Tuning a nanobody against a flavobacterial oxidase family protein

The starting design was a nanobody modelled with all of its CDR loops, and part of its framework, resting on a pyridoxamine 5'-phosphate oxidase family protein from Flavobacteriales. All structures and binding outcomes described here are computational predictions, not measurements. Residues are numbered sequentially along each chain, without an antibody numbering scheme.

Target sequence: MKLTAEIKDSLSTSVLCWLATSSAENIPNVSPKEIFSYFENDSIIVANIASPQTVRNIKQNKNVCISFIDILKQKGFQLKGTAEVIEKSSSEFSKMENILTS

Starting nanobody: QVQLQESGGGLVQAGGSLRLSCAASGNISSIREMGWYRQAPGKEREFVAGINRYGGTSYADSVKGRFTISRDNAKNTVYLQMNSLKPEDTAVYYCAVVGLVNEPHYELEIYWGQGTQVTVSS

Co-folded model of the target and the binder:
Amino acid sequence: MKLTAEIKDSLSTSVLCWLATSSAENIPNVSPKEIFSYFENDSIIVANIASPQTVRNIKQNKNVCISFIDILKQKGFQLKGTAEVIEKSSSEFSKMENILTS
Amino acid sequence: QVQLQESGGGLVQAGGSLRLSCAASGNISSIREMGWYRQAPGKEREFVAGINRYGGTSYADSVKGRFTISRDNAKNTVYLQMNSLKPEDTAVYYCAVVGLVNEPHYELEIYWGQGTQVTVSS
């Protein structure tokens, strides 16, 4: 997917996003995430805190949906795509962590 | 509970400037976004500008380039600098704040100030 300027702006002002995943048996899971950011023009980075079912689902089924809204502006988006889990042992982890903490 | 107090409204000639302030008190640690709405007589309340706790901002198209939102986190205060004011900016301006409570589930609440009048004369 490509992130428009409007979507990037909405991500930057949203308080929560909701990350929907499903198991290999098509059992859905939705968890709220407070720490997230867009990355480049095509990706969203999300910190996964205390959501082990999210990780288990993504490892079995990469299809995800993320939803977010700017509450005061009353404008939001739903984005569908594929997810990848970046582990602490990955060479990419510190880069992703830095983007979320800056 | 979050309590809000707006100030800084008044009468100004077209082309002039005003700066609105909104100070928050109470459960301030829950605050995630602060902003402004306005309501002109006979119209619905409309979004003007918002700013989240990390500094991300959003604006209504009608005010982009003329209004600037900012916040002072130490004072829990949001500001709206309004430049190049037009008669159509005349309205009651309301501070609005999004609070987030994360126990037992995420709950979002919107708190409203009492409003401050802005009048722009031609």
């Amino acid at each position: 997917m490509k992130l428009t300027a409007e979507i990037k702006d909405s991500l930057s002002t949203s308080v929560l996003c909701w990350l929907a995943t499903s198991s290999a048996e098509n059992i859905p899971n939705v968890s709220p995430k407070e720490i997230f950011s867009y990355f480049e023009n095509d990706s969203i980075i999300v910190a996964n805190i205390a959501s082990p079912q999210t990780v288990r689902n993504i490892k079995q089924n990469k299809n995800v949906c993320i939803s977010f809204i700017d509450i005061l502006k009353q404008k939001g988006f739903q984005l569908k795509g594929t997810a990848e889990v970046i582990e602490k042992s990955s060479s990419e982890f510190s880069k992703m962590e830095n983007i979320l903490t800056s | 509970q979050v309590q809000l107090q707006e100030s800084g409204g008044g009468l100004v000639q077209a082309g002039g400037s005003l700066r609105l302030s909104c100070a928050a008190s109470g459960n301030i640690s829950s605050i995630r976004e602060m902003g402004w709405y306005r309501q002109a007589p006979g119209k619905e309340r409309e979004f003007v500008a918002g700013i989240n706790r990390y500094g991300g901002t959003s604006y209504a198209d009608s005010v982009k380039g003329r209004f600037t939102i900012s916040r002072d986190n130490a004072k829990n205060t949001v500001y709206l600098q309004m430049n190049s004011l037009k008669p159509e900016d005349t309205a009651v301006y309301y501070c609005a704040v999004v609070g987030l409570v994360n126990e037992p589930h995420y709950e979002l609440e919107i708190y409203w100030g009492q409003g401050t009048q802005v009048t722009v004369s031609s």

The nanobody gathered around a target loop holding Ile71, Leu72 and Lys73. Its Glu33, Tyr37, Phe47 and Val98 packed against Leu72, and its Val98, Leu108 and Ile110 against Ile71. Nearby, its Leu100 and Tyr106 covered the target's Leu16. On the polar side, the nanobody's Arg32 and Arg53 formed salt bridges with the target's Glu34, while its Tyr37, Asn52 and Ser58 hydrogen-bonded to the target's Gln74, Ser12 backbone and Asp70, respectively. Every swap below was made in the nanobody, on the running best, which began as this design.

Step 1. V98I, Y106W and I110A, all in CDR3, were expected to reduce affinity sharply and were dropped. Val98 and Ile110 had packed on the target's Ile71, and Tyr106 on its Leu16 and Pro32. The variant could not be placed reliably, so its contacts are unknown. Enlarging some side chains while trimming another may have spoiled the hydrophobic fit.

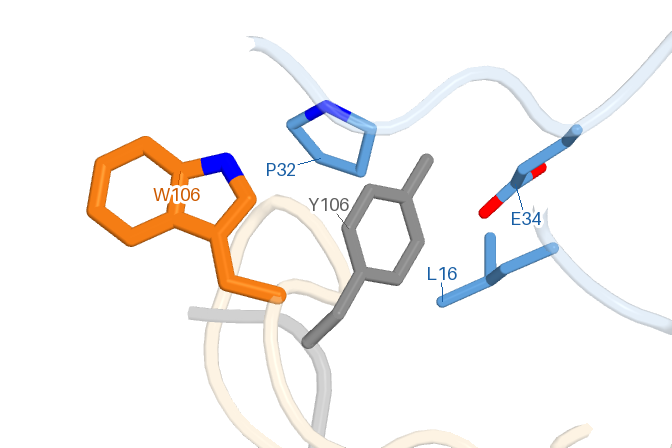
Y106W beside the target's Leu16, Pro32 and Glu34, with the old side chain gray, the new one orange and target residues blue, as in the other close-ups. Only one of the repeated predictions is pictured each time, with dashes for its possible hydrogen bonds; the description keeps to bonds found in a majority of the models.

Step 2. M34F in CDR1, S58L in CDR2 and L108E in CDR3 were predicted to be very damaging, and the starting design stayed. No trustworthy pose emerged. Met34 had only grazed the target's Leu72, but leucine cannot make Ser58's hydrogen bond to the target's Asp70, and glutamate put a charge where Leu108 had covered the target's Ile71. Either change could have been costly.

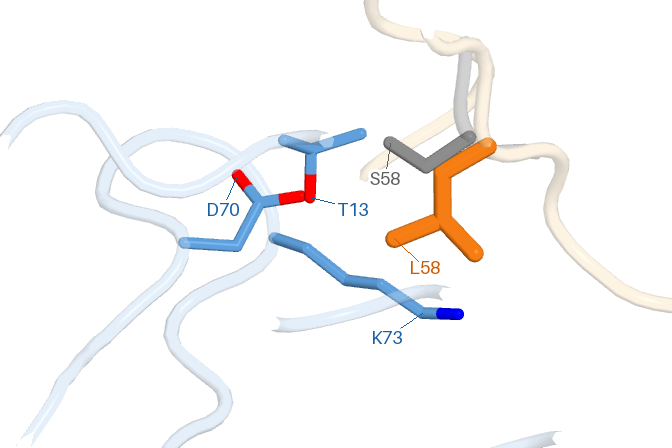
S58L, overlaid on the earlier design's pose, near the target's Thr13, Asp70 and Lys73.

Step 3. Y106G alone was expected to reduce affinity and was not kept. Glycine removed the CDR3 ring that had lain on the target's Leu16 and Pro32, and the binding mode became uncertain. In this background the loop apparently needed that packing, or the restraint that a side chain puts on the backbone.

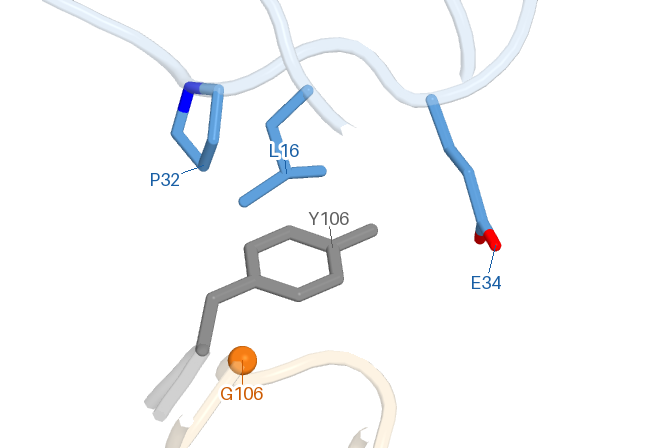
Y106G, superimposed on the earlier design's pose, with the target's Leu16, Pro32 and Glu34.

Step 4. E33Q in CDR1, Y54K in CDR2 and E103L in CDR3 were expected to enhance affinity greatly, and the variant became the running best. Glu33 had held a negative charge close to the target's Asp70. Glutamine, similar in size but neutral and able to donate hydrogen bonds, bonded to Asp70 and the backbone of Leu72 while keeping the packing on Leu72. Lys54 reached the backbone of the target's own Leu100, whereas Leu103 found no steady partner. Relief of the repulsion is an appealing explanation, though the swaps were not tested separately.

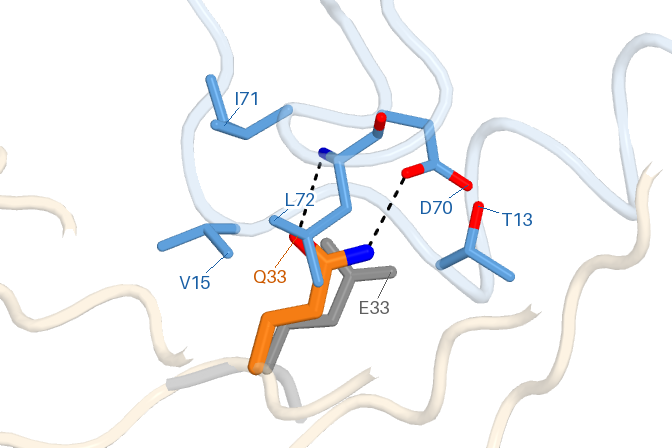
E33Q among the target's Thr13, Val15, Asp70, Ile71 and Leu72.

Step 5. G99M in CDR3 was predicted to be advantageous and was carried forward. Neither glycine nor methionine touched the target steadily, so the contacts do not explain the gain. Replacing a flexible glycine may have steadied the loop between the nanobody's Val98 and Leu100.

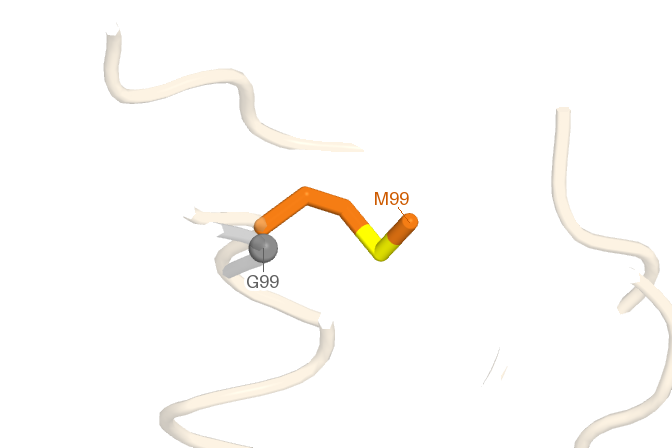
G99M, with no target residue close enough to be drawn.

Step 6. R32E in CDR1, with Y106A and L108R in CDR3, was expected to reduce affinity and was set aside. Glu32 still packed on the target's Val15 but could not pair with the like-charged Glu34. The nanobody's Arg53 lost its salt bridge too, and Asn52 let go of the target's Ser12 and Thr13. Ala106 traded the target's Leu16 for Trp18, and Arg108 kept Ile71 but lost Leu16. Both the charge pairing and the hydrophobic cover had thinned.

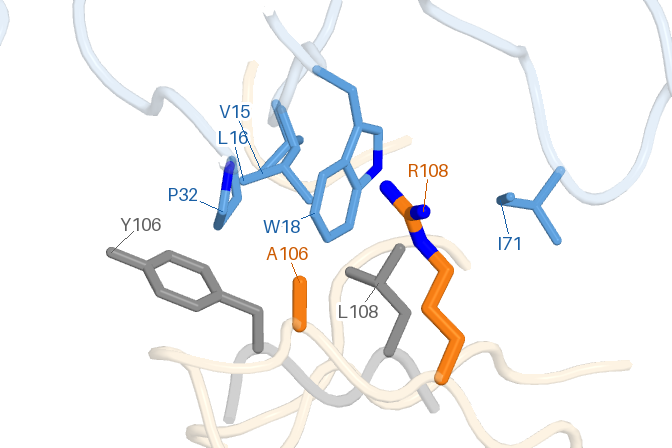
Y106A and L108R with the target's Val15, Leu16, Trp18, Pro32 and Ile71.

Step 7. R32H, R53E and Y106N, one in each CDR, brought a large predicted loss of affinity, so the running best stood. His32 and Glu53 both packed on the target's Val15, but neither paired with Glu34 as the arginines had. Asn106 kept the target's Pro32 and lost Leu16, as Leu108 also did. Replacing positive partners with a mostly neutral ring and an acid probably suited the area around Glu34 poorly.

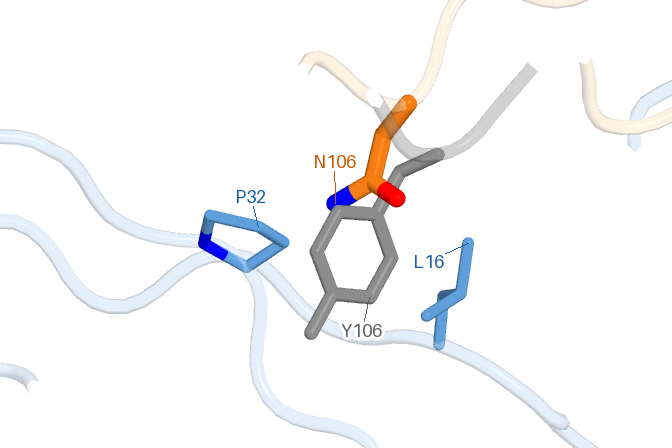
Y106N next to the target's Leu16 and Pro32.

Step 8. G35R in CDR1, joined by V98I and L108I in CDR3, was predicted to be strongly damaging and went no further. The complex could not be modelled with confidence. Gly35 had sat at the edge of the target's Leu72, where a long, charged arginine may not fit. The isoleucines preserved hydrophobic character but changed the shapes facing the target's Ile71. V98I had appeared in step 1 as well, though never alone.

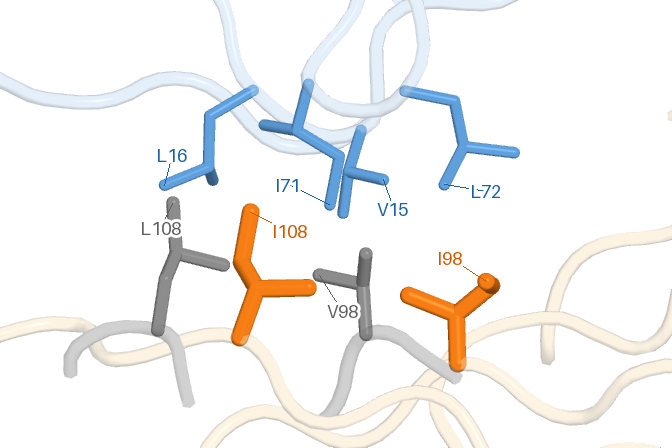
L108I and V98I facing the target's Val15, Leu16, Ile71 and Leu72.

Step 9. Q33K in CDR1, with K54R and T57A in CDR2, was predicted to be tolerated, with no clear gain, and was not adopted. Lys33 formed a salt bridge with the target's Asp70 and hydrogen-bonded to Thr13, but gave up glutamine's bond to the Leu72 backbone. Arg54 bonded to the target's Ser12 backbone, and Ala57 only brushed Thr13, as threonine had. The new polar contacts may simply have balanced what was lost, since burying a charge has a cost.

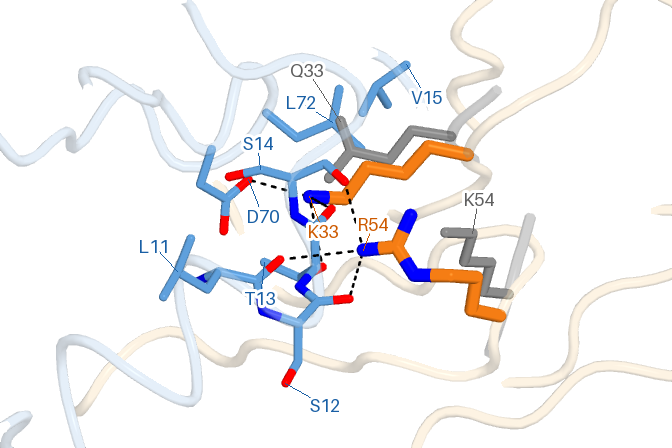
Q33K and K54R alongside the target's Leu11, Ser12, Thr13, Ser14, Val15, Asp70 and Leu72.

Step 10. T57L and S58V in CDR2 and A96I in CDR3 were expected to reduce affinity, and they were discarded. Val58 packed on the target's Thr13 and Lys73 but had no hydroxyl for Asp70. Leu57 remained marginal, and Ile96 packed on the target's Leu72 as alanine had, while Gln33 lost its bond to that residue's backbone. Extra hydrophobic bulk seemed a poor exchange for these hydrogen bonds.

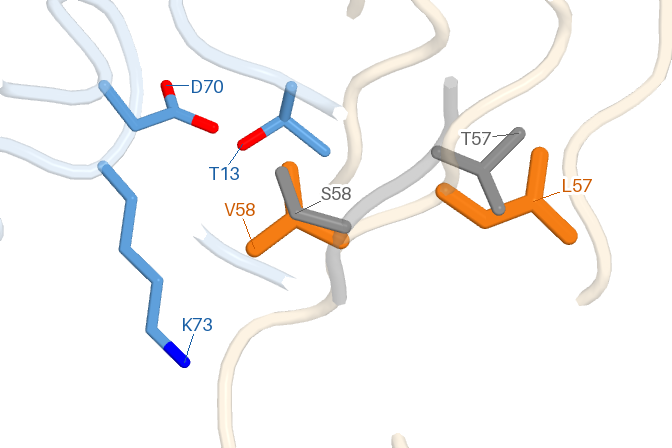
S58V and T57L near the target's Thr13, Asp70 and Lys73.

Step 11. R32H, this time alone, was predicted to be damaging and was left behind. Histidine kept the packing on the target's Val15 but lost the salt bridge to Glu34. As in step 6, CDR2 rearranged: Arg53 left the target's Glu34 for Val15, Asn52 released Ser12 and Thr13, and Lys54 found Ser14 and Val15. This suggests that Arg32 supported the neighboring loop's contacts as well as its own.

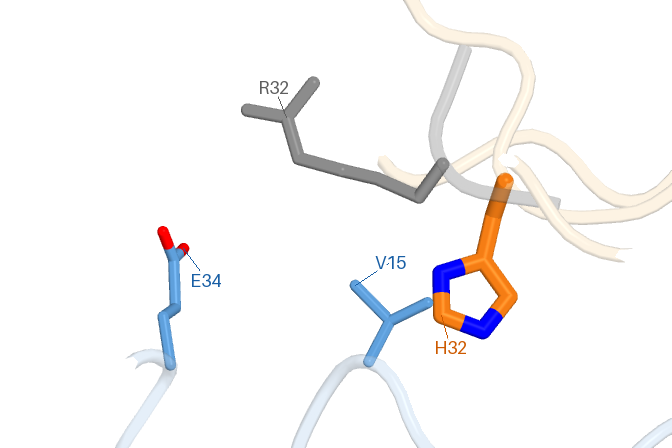
R32H with the target's Val15 and Glu34.

Step 12. M34I in CDR1 was expected to leave affinity about the same, and the running best kept its methionine. Both side chains made only glancing contact with the target's Leu72, consistent with a conservative swap at a position that contributed little directly.

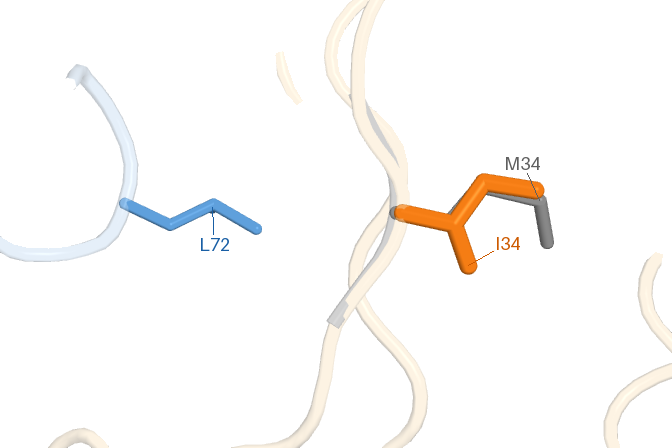
M34I beside the target's Leu72.

Step 13. G56A and T57A in CDR2, together with Y106G in CDR3, were expected to enhance affinity and gave a new running best. Ala56's methyl group packed on the target's Ser12 and Thr13, which glycine had hardly reached, while Ala57 stayed peripheral. Gly106 gave up the tyrosine's packing on the target's Leu16 and Pro32, and Leu103 settled against Glu34. Y106G alone had been predicted to be damaging in step 3. Here the CDR2 swaps may have outweighed its cost, or the changes inherited since then may have made the ring dispensable.

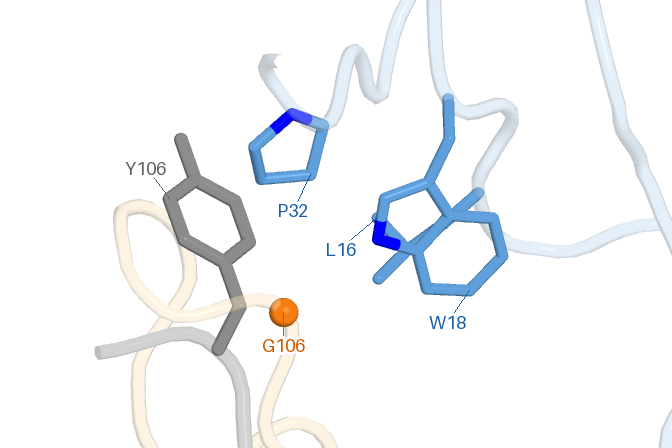
Y106G near the target's Leu16, Trp18 and Pro32.

Step 14. A56Q in CDR2, with L100V and I110L in CDR3, was expected to reduce affinity substantially and was not retained. Gln56 kept the target's Ser12 but lost Thr13. The shorter Val100 still met the target's Leu16, but Leu110 slipped off Ile71, and Arg53 lost its salt bridge to Glu34. Even modest changes of shape appear to have added up.

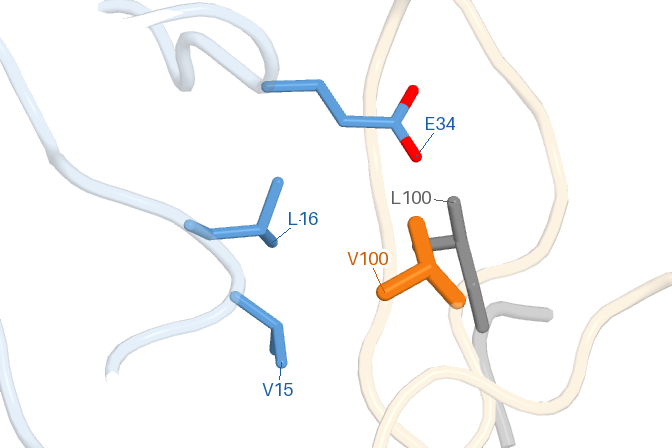
L100V with the target's Val15, Leu16 and Glu34.

Step 15. R32Y and G35I in CDR1, plus L103N in CDR3, were predicted to be severely damaging, leaving the running best in place. The variant had no dependable pose. Tyrosine lacked Arg32's charge for the target's Glu34, and asparagine replaced the leucine that had packed on that residue. Isoleucine at position 35 may also have crowded the target's Leu72.

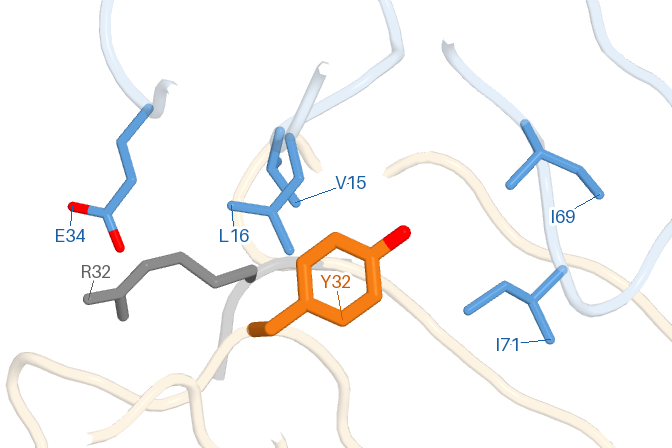
R32Y amid the target's Val15, Leu16, Glu34, Ile69 and Ile71.

Step 16. Q33K, A56G and L103Y, one per CDR, were expected to reduce affinity and were not taken up. Lys33 again paired with the target's Asp70 at the expense of the Leu72 backbone bond. Tyr103 spread across the target's Leu16, Pro32, Lys33 and Glu34. However, Gly56 surrendered the packing on the target's Ser12 and Thr13, Tyr37 lost its bond to Gln74, and Ile110 moved from Ile71 to Leu72. Broader contact in one place apparently did not repay these losses.

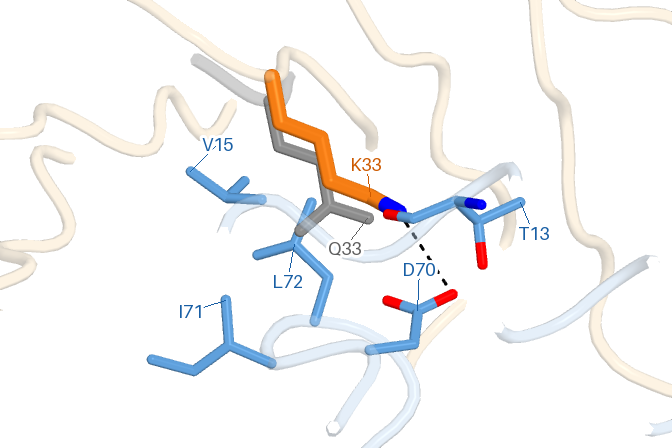
Q33K surrounded by the target's Thr13, Val15, Asp70, Ile71 and Leu72.

The best design overall came from step 13 and carried E33Q, Y54K, G56A, T57A, G99M, E103L and Y106G. It had a confidently modelled interface and was predicted to bind far better than the start.

Final nanobody: QVQLQESGGGLVQAGGSLRLSCAASGNISSIRQMGWYRQAPGKEREFVAGINRKGAASYADSVKGRFTISRDNAKNTVYLQMNSLKPEDTAVYYCAVVMLVNLPHGELEIYWGQGTQVTVSS

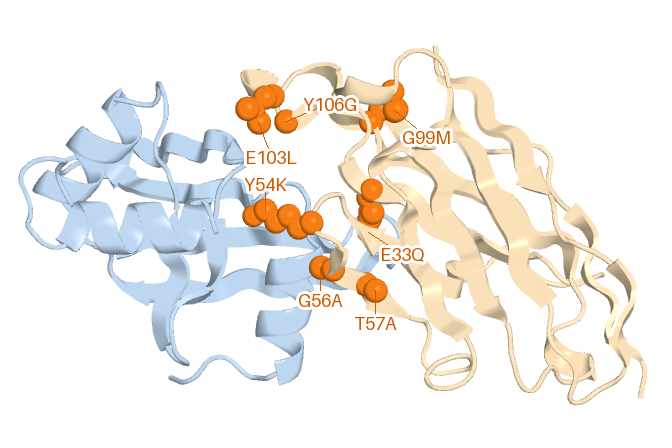
The whole final complex, with the target pale blue, the nanobody pale orange and side chains that differ from the start as orange spheres.

For this target, the predictions favor close hydrophobic cover of its Leu16, Ile71 and Leu72, supplied by the nanobody's Tyr37, Phe47, Val98, Leu100, Leu108 and Ile110. Around that core, they favor nanobody arginines at 32 and 53 for the target's Glu34, with Arg32 the best supported, and hydrogen-bond donors for its Asp70, namely Gln33 and Ser58. They also favor a small alanine at nanobody position 56 against the target's Ser12 and Thr13, and methionine over glycine at 99, probably for an indirect reason. The worth of the nanobody's Tyr106 may depend on its surroundings.

The predictions argue against acids facing the target's Asp70 or Glu34, bulk at nanobody position 35, hydrophobic replacements for Ser58, and charging or reshaping the side chains over the target's Ile71. Most of those cautions come from combined swaps, so they are firmer as patterns than as verdicts on single residues.